# Side-chain edits in a minibinder against the putative phosphohistidine phosphatase SixA

Target, SixA from Alphaproteobacteria: MSRTLILIRHAKSDWGDAGLADHERPLNDRGRRSAPRIGHWLAEGGYHPDMAMVSSARRTQDTWDRIARELTDAPAPILSHGLYNAAPADLLTAIRSVEGVGTLAIVAHNPGIGSLAWSLCDSPPQHPKFGLYPTGATLVLRFRGKDWRDTAPGRGEVVAFVTPRDLPGRG

Starting minibinder, 72 residues: QRFAELSDERRELIRELYREVRREWAGGRGRPPEFDEDDEEDEEQLLKYIEKRLPPNASREELRKAIEKFLS

A model of the two together, with the target as the first chain:
């Protein structure tokens, strides 16, 4: 048996309102268009999350909401403030706490999620944007076994990696 | 569409810091990625973000913290 981990950086966010706290920043127009395209890509690839753990920030929630609309039977997000701007170790701890699901999605922020993505791969994808992990970047990893507690650096097989720029209809 | 209050020197400092943070966040994962159109657009949005949130004489440290937030 295997486990599938999907690491998603939120889609592009808006910077227009200096009065908003960072936690409350929404997606911008480009982010609102690209998030559904990421969802469509996940659906076409057969990458259907059983559970989604999502940072409590508005931009990560908006990203998951728009991705989820493109998926059949998408899970309601488990919102966690502990994932908001979380370091890679905190993201990994959250992943290791999961039980009873085969496919887990995480929606979070850089630099933590990009650094974790890099560390988990047994061999990093050759994609030129992987090191930057831009907004909307989505990595699909496969791990051997059923136990999320065994998730560790260097053990993830890369199944796919995409950015919104790779997808049709991206502006 | 330039903010007239930012000097050419300040804009260049902000761009340099932006690229520095991006290289650091990419870690030691090889050479920094090549420039693309998304990076140019992000630099322009960063300049607008800084103009709205920091005084024109903000320190290098203050600029760097703002850039890190912008990229998170």
């Amino acid at each position: 048996m295997s486990r599938t981990l999907i690491l998603i950086r939120h889609a592009k966010s808006d910077w227009g309102d200096a009065g908003l706290a960072d936690h409350e920043r929404p997606l911008n127009d480009r982010g609102r268009r690209s998030a559904p395209r990421i969802g469509h890509w996940l659906a076409e690839g057969g990458y259907h999350p059983d559970m989604a753990m999502v940072s409590s920030a508005r931009r990560t929630q908006d990203t998951w909401d728009r991705i989820a609309r493109e998926l059949t039977d998408a899970p309601a997000p488990i919102l966690s403030h502990g994932l908001y701007n979380a370091a890679p170790a905190d993201l990994l701890t959250a992943i290791r706490s999961v039980e009873g699901v085969g496919t887990l999605a995480i929606v979070a922020h850089n630099p933590g999620i990009g650094s974790l993505a890099w560390s988990l791969c047994d061999s990093p994808p050759q994609h030129p944007k992987f090191g930057l992990y831009p907004t909307g970047a989505t990595l699909v990893l496969r791990f051997r076994g059923k136990d999320w507690r065994d998730t560790a650096p260097g053990r993830g097989e890369v199944v796919a990696f995409v950015t919104p720029r790779d997808l049709p209809g991206r502006g | 569409q330039r903010f007239a209050e930012l000097s050419d020197e300040r804009r260049e400092l902000i761009r340099e810091l932006y690229r520095e943070v991006r290289r650091e966040w990419a870690g030691g994962r090889g050479r920094p990625p090549e420039f693309d159109e998304d990076d140019e657009e992000d630099e322009e949005q960063l300049l607008k973000y800084i103009e709205k949130r920091l005084p024109p004489n903000a320190s290098r440290e203050e600029l760097r913290k703002a850039i890190e937030k912008f990229l998170s």

The site combined basic target residues (Lys12, Arg30, Lys129, Arg165) with nonpolar surfaces at Trp15, Trp118 and Leu132. In the starting complex, the binder's second helix and the preceding loop presented acidic side chains to the basic residues, while binder Tyr49 and Phe70 rested against target Trp15. The binder's first helix lay over target Pro111, Gly131 and Leu132, and its C-terminal backbone hydrogen-bonded to target Arg9 and Asn110.

All structures, and all judgments of whether an edit strengthened, weakened or preserved binding, were computed rather than measured. Each design was compared with the working design, meaning the best obtained up to that point.

## p.Gln45Glu

With p.Gln45Glu, predicted binding went up. Gln45, in the binder's second helix, had no stable partner, whereas Glu45 formed a salt bridge with target Lys12 and lay against target Trp15. Adding a negative charge with little change in shape probably suited the neighbouring lysine. Binder Asp39 and the Glu34 backbone also gained contacts with target Lys129. The edit was carried forward.

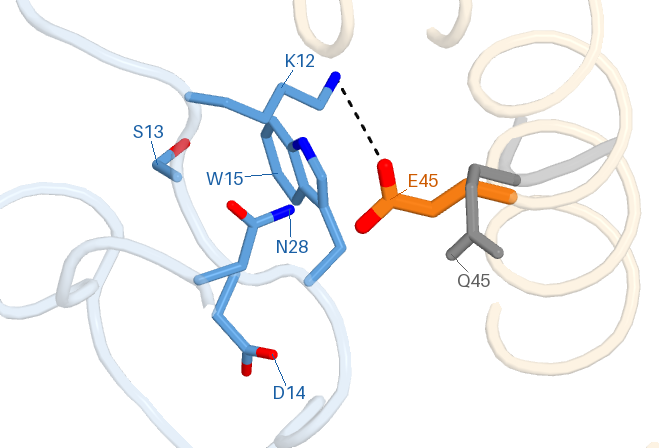
The p.Gln45Glu site with target Lys12, Trp15 and Asn28, showing the old side chain in gray, the new in orange and target residues in blue. These views use one predicted model apiece and draw its polar contacts as dashes; some don't hold up in repeat predictions, and the text doesn't count them.

## p.Ser72His

In a word, the prediction for p.Ser72His was neutral. The binder's terminal serine only grazed target Arg9, His10, Asn85, His109 and Asn110. Histidine leaned on Asn110 and made a backbone hydrogen bond to His10, but such a bond requires no particular side chain, and the ring apparently added little. Ser72 was retained.

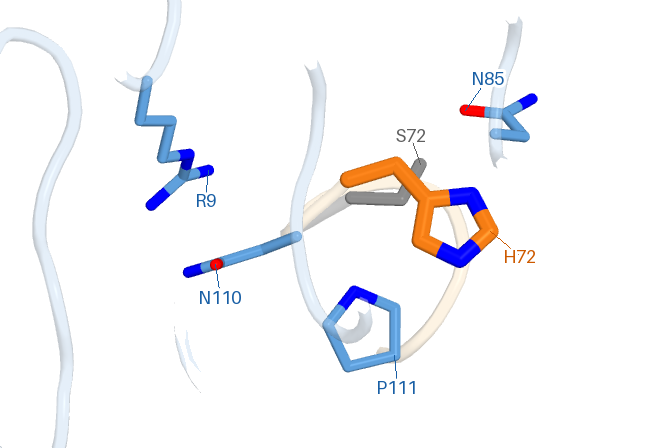
The p.Ser72His site with target Arg9, Asn85, Asn110 and Pro111.

## p.Arg31Val

When modelled, p.Arg31Val appeared to impair binding. Arg31, in the loop after the binder's first helix, brushed target Gln126 and Pro128, while valine made no lasting contact. Binder Asp38 also gave up packing against target Arg30 and gained a salt bridge to target Arg170. These small shifts did not clearly explain the result; a β-branched residue may have suited the loop poorly. The edit was dropped.

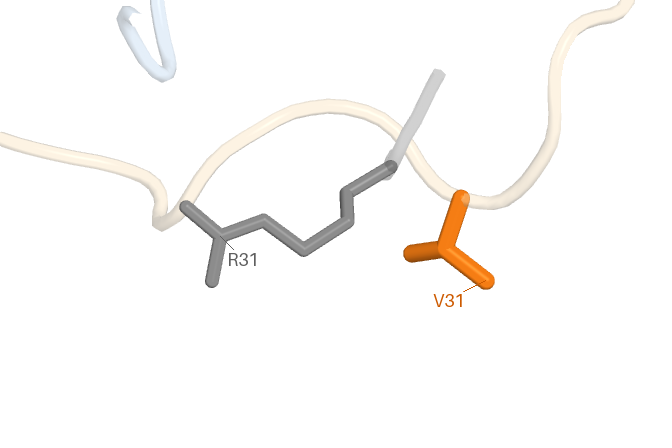
The p.Arg31Val site, with the old binder overlaid on the new pose and no target residue near enough to draw.

## p.Asp42Met

It seemed that p.Asp42Met left predicted affinity lower. From the binder's second helix, Asp42 formed salt bridges with target Lys12 and Arg30; methionine scarcely reached Lys12. The contacts of binder Glu34 and Asp39 with target Lys129 also disappeared. A neutral, hydrophobic side chain was probably a poor replacement for a carboxylate between basic residues, and Asp42 was kept.

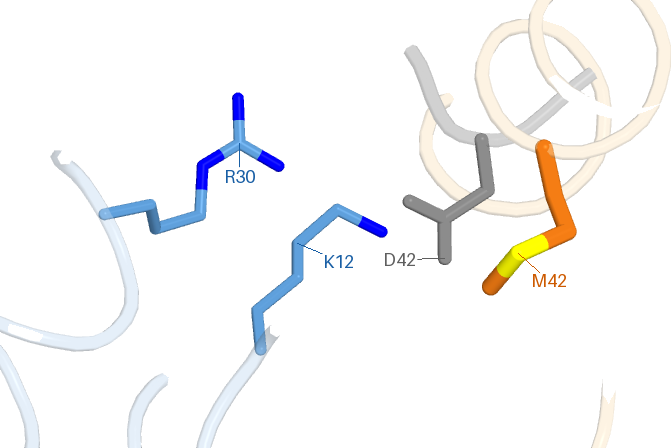
The p.Asp42Met site with target Lys12 and Arg30.

## p.Asp36Glu

Engineering p.Asp36Glu into the binder was predicted to make it a looser partner. Loop residue Asp36 paired with target Lys129 and Arg165. Glutamate touched both but kept a salt bridge only with Arg165, and binder Glu37 lost its own bridge to that arginine. Since charge was conserved, the extra methylene probably misplaced the carboxylate. The working design was unchanged.

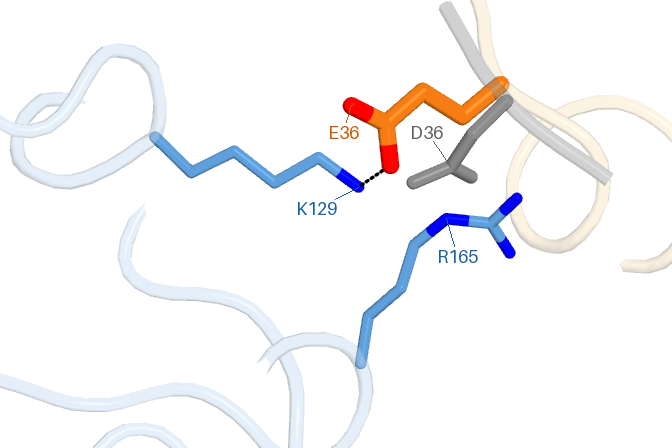
The p.Asp36Glu site with target Lys129 and Arg165.

## p.Leu71Val

With p.Leu71Val, computed binding stayed about level. At the end of the binder's third helix, leucine and valine each hydrogen-bonded to target Arg9 through the backbone. This reliance on the main chain plausibly explained why a smaller side chain was tolerated. Leu71 remained in place.

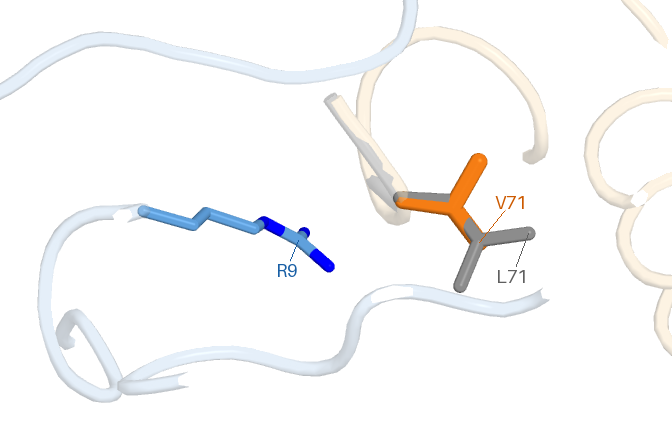
The p.Leu71Val site with target Arg9.

## p.Ala26Gln

The predicted outcome of p.Ala26Gln was, in a word, worse. Ala26, in the binder's first helix, sat against target Gly131, and glutamine contacted Leu132 as well. However, binder Glu34 lost its backbone hydrogen bond to target Lys129, and binder Glu37 its salt bridge to target Arg165. A small residue can approach a glycine closely, so the added bulk may have displaced nearby parts of the interface. Alanine was kept.

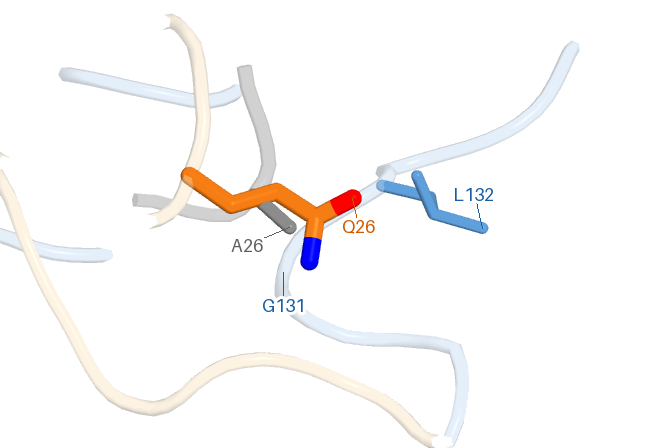
The p.Ala26Gln site with target Gly131 and Leu132.

## p.Asp38Arg/p.Leu71Ala

Modelled together, p.Asp38Arg/p.Leu71Ala appeared to weaken binding. In the binder's second helix, Asp38 had formed salt bridges with target Arg30 and Arg165; arginine removed them and put a positive charge beside Arg165. Binder Ala71 preserved the backbone bond to target Arg9. The charge reversal was a plausible cause, although neither edit was examined alone. Both were discarded.

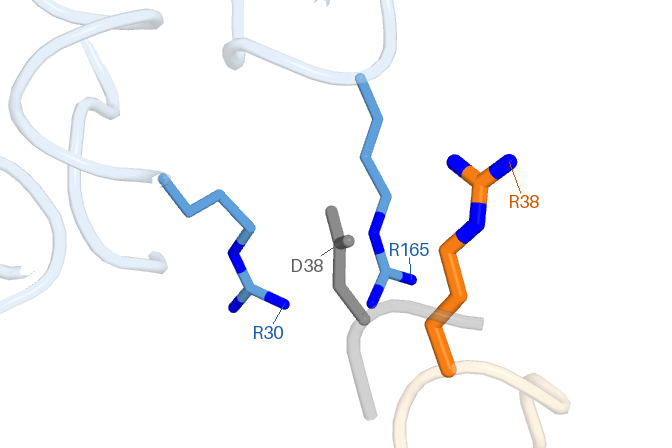
The p.Asp38Arg site with target Arg30 and Arg165.

## p.Phe70Trp

The edit p.Phe70Trp seemed to leave computed affinity far lower. Both aromatic residues, projecting from the binder's third helix, lay against target Trp15, so the local contacts did not explain the size of the loss. Elsewhere, binder Glu34 and Glu37 lost their bonds to target Lys129 and Arg165, respectively. The larger indole may have fitted only by shifting the binder. Phe70 was retained.

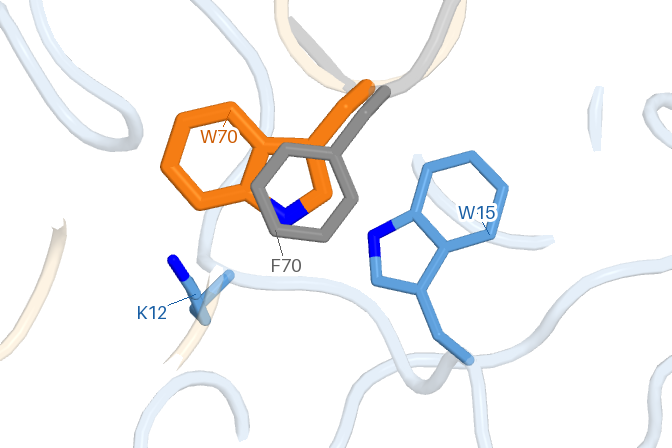
The p.Phe70Trp site with target Lys12 and Trp15.

## p.Glu37Lys

Once p.Glu37Lys was introduced, the target was predicted to find the binder a tighter partner. Glu37, early in the binder's second helix, had formed a salt bridge with target Arg165, which lysine only skimmed. Binder Pro33 gained packing against target Pro128, and binder Asp38 against Arg165, although the Glu34 backbone bond to target Lys129 was lost. The local change did not explain the gain; easing repulsion within the binder's crowded acidic stretch may have let its neighbours settle. The edit joined the working design.

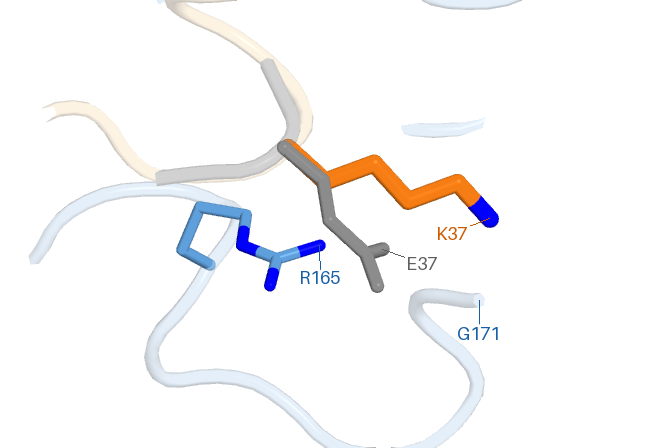
The p.Glu37Lys site with target Arg165 and Gly171.

## p.Ser72Gln

With p.Ser72Gln, predicted binding stayed roughly where it was. The binder's terminal glutamine kept the backbone hydrogen bond that serine now made to target His10, and added a hydrogen bond to target Asn85 and a main-chain pairing with target Asn110. These may have done little more than repay the cost of removing water from polar groups. The edit was not adopted from this design.

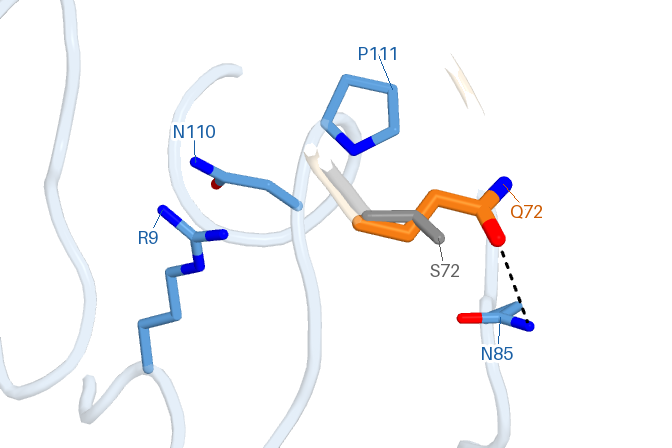
The p.Ser72Gln site with target Arg9, Asn85, Asn110 and Pro111.

## p.Arg29Phe

Neutral was the word that best summarized the prediction for p.Arg29Phe. The binder's loop arginine rested on target Trp118, and phenylalanine did likewise while also reaching target Pro124. Binder Lys69 gained a salt bridge with target Asp22. Guanidinium and phenyl groups can both lie against an indole, which may have made them interchangeable. Arg29 stayed.

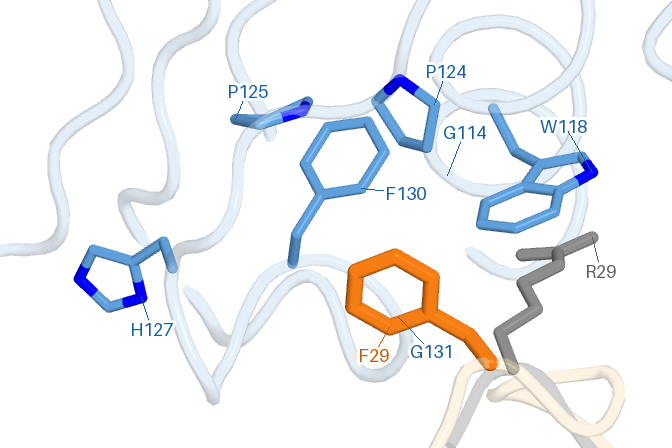
The p.Arg29Phe site with target Trp118, Pro124 and neighbouring residues.

## p.Glu45Gln

The reversion p.Glu45Gln, as modelled, appeared to impair binding severely. The salt bridge to target Lys12 and the packing against target Trp15 gave way to glancing contacts. Binder Ala26, Pro33 and Asp38 also lost packing, suggesting that the charge helped seat the wider interface. This agreed with the earlier forward edit, and Glu45 was kept.

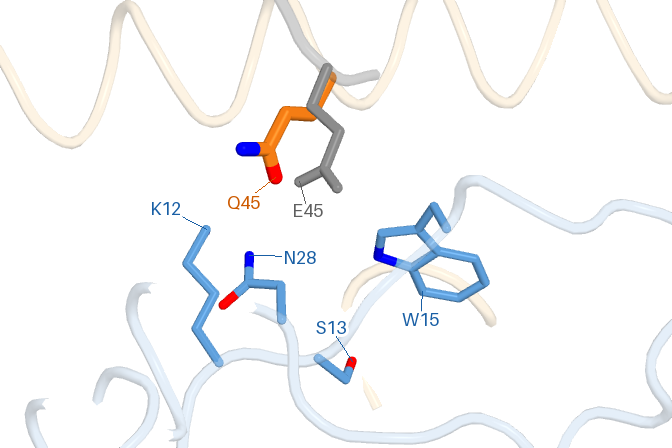
The p.Glu45Gln site with target Lys12, Ser13, Trp15 and Asn28.

## p.Glu41Met

It seemed that p.Glu41Met left expected affinity much lower. Glu41, in the binder's second helix, formed a salt bridge with target Arg30, which methionine hardly touched. Packing of binder Asp38 against Arg30, and of binder Pro33 against target Pro128, was also lost. As at position 42, a flexible nonpolar chain apparently could not replace the charge. The edit was rejected.

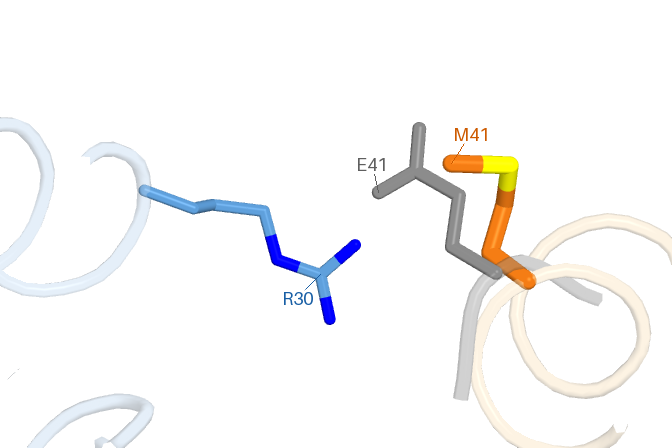
The p.Glu41Met site with target Arg30.

## p.Trp25Gln/p.Ser72Gln

Building p.Trp25Gln/p.Ser72Gln into the binder gave a tighter predicted partner. Trp25, in the first helix, had lain against target Asn110 and Pro111, whereas Gln25 only brushed Pro111. Binder Gln72 again hydrogen-bonded to target His10, Asn85 and Asn110. Because p.Ser72Gln alone had been neutral in the same working design, the gain appeared to require p.Trp25Gln, either by itself or in combination. Removing the bulky indole may have eased the fit around Asn110. Both edits were carried forward.

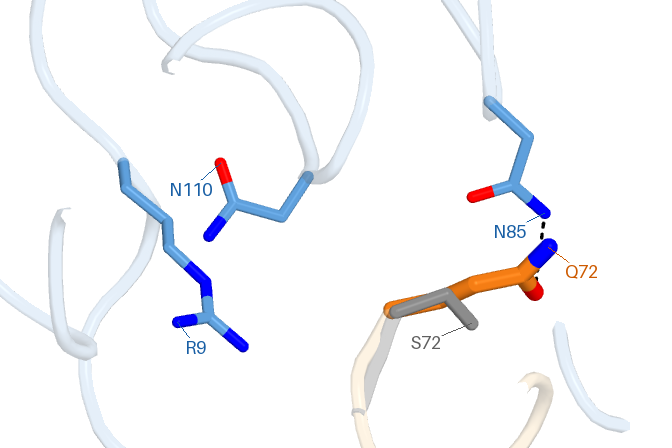
The p.Ser72Gln site in the paired design, with target Arg9, Asn85 and Asn110.

## p.Asp38Glu/p.Asp39Gln

With p.Asp38Glu/p.Asp39Gln, computed binding went down. In the binder's second helix, Glu38 still touched target Arg30 but lacked aspartate's salt bridge to it and its contact with target Arg165. Gln39 lost the salt bridge to target Lys129, and binder Pro33 no longer packed against target Pro128 and Lys129. A bridge gained between binder Asp36 and Arg165 apparently did not compensate. The effects of the edits could not be separated, and neither was kept.

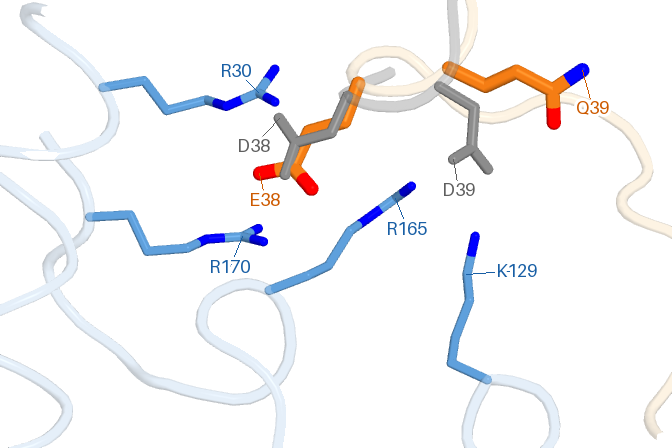
The p.Asp38Glu/p.Asp39Gln sites with target Arg30, Lys129, Arg165 and Arg170.

## p.Trp25Gln/p.Glu37Lys/p.Gln45Glu/p.Ser72Gln

The best design overall combined these four edits. It was predicted to bind far better than the starting minibinder, and its interface was modelled with confidence.

Final sequence: QRFAELSDERRELIRELYREVRREQAGGRGRPPEFDKDDEEDEEELLKYIEKRLPPNASREELRKAIEKFLQ

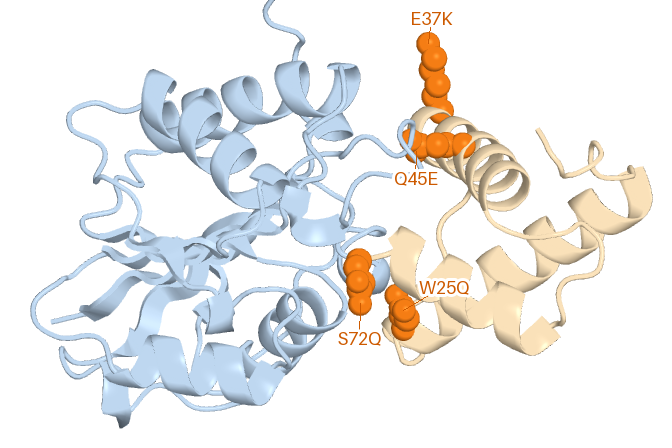
The final complex, with the target in pale blue, the binder in pale orange and side chains that differ from the start as orange spheres.

## Preferences of the target

The predictions favored an acidic second helix, with binder Glu41 facing target Arg30, Glu45 facing target Lys12, and Asp42 shared between them. Removing the charge at position 41 or 45 was especially costly. Short aspartates were preferred near target Lys129, Arg30 and Arg165, at binder position 36 and, on the evidence of paired edits only, at 38 and 39. Placement appeared to matter more than net charge, since lysine outperformed glutamate at 37.

Around these charges, the favored binder placed Tyr49 and Phe70 against target Trp15, a small Ala26 against target Gly131, and Pro33 against target Pro128 and Leu132. It carried glutamine at both 25 and 72, with its terminal backbone bonded to target Arg9, His10 and Asn110. Binder positions 29, 71 and 72 tolerated the single edits tried. The predictions argued against neutralizing the central acids, lengthening Asp36, enlarging Ala26 to glutamine or Phe70 to tryptophan, and placing valine at 31, and probably also against a positive charge at 38.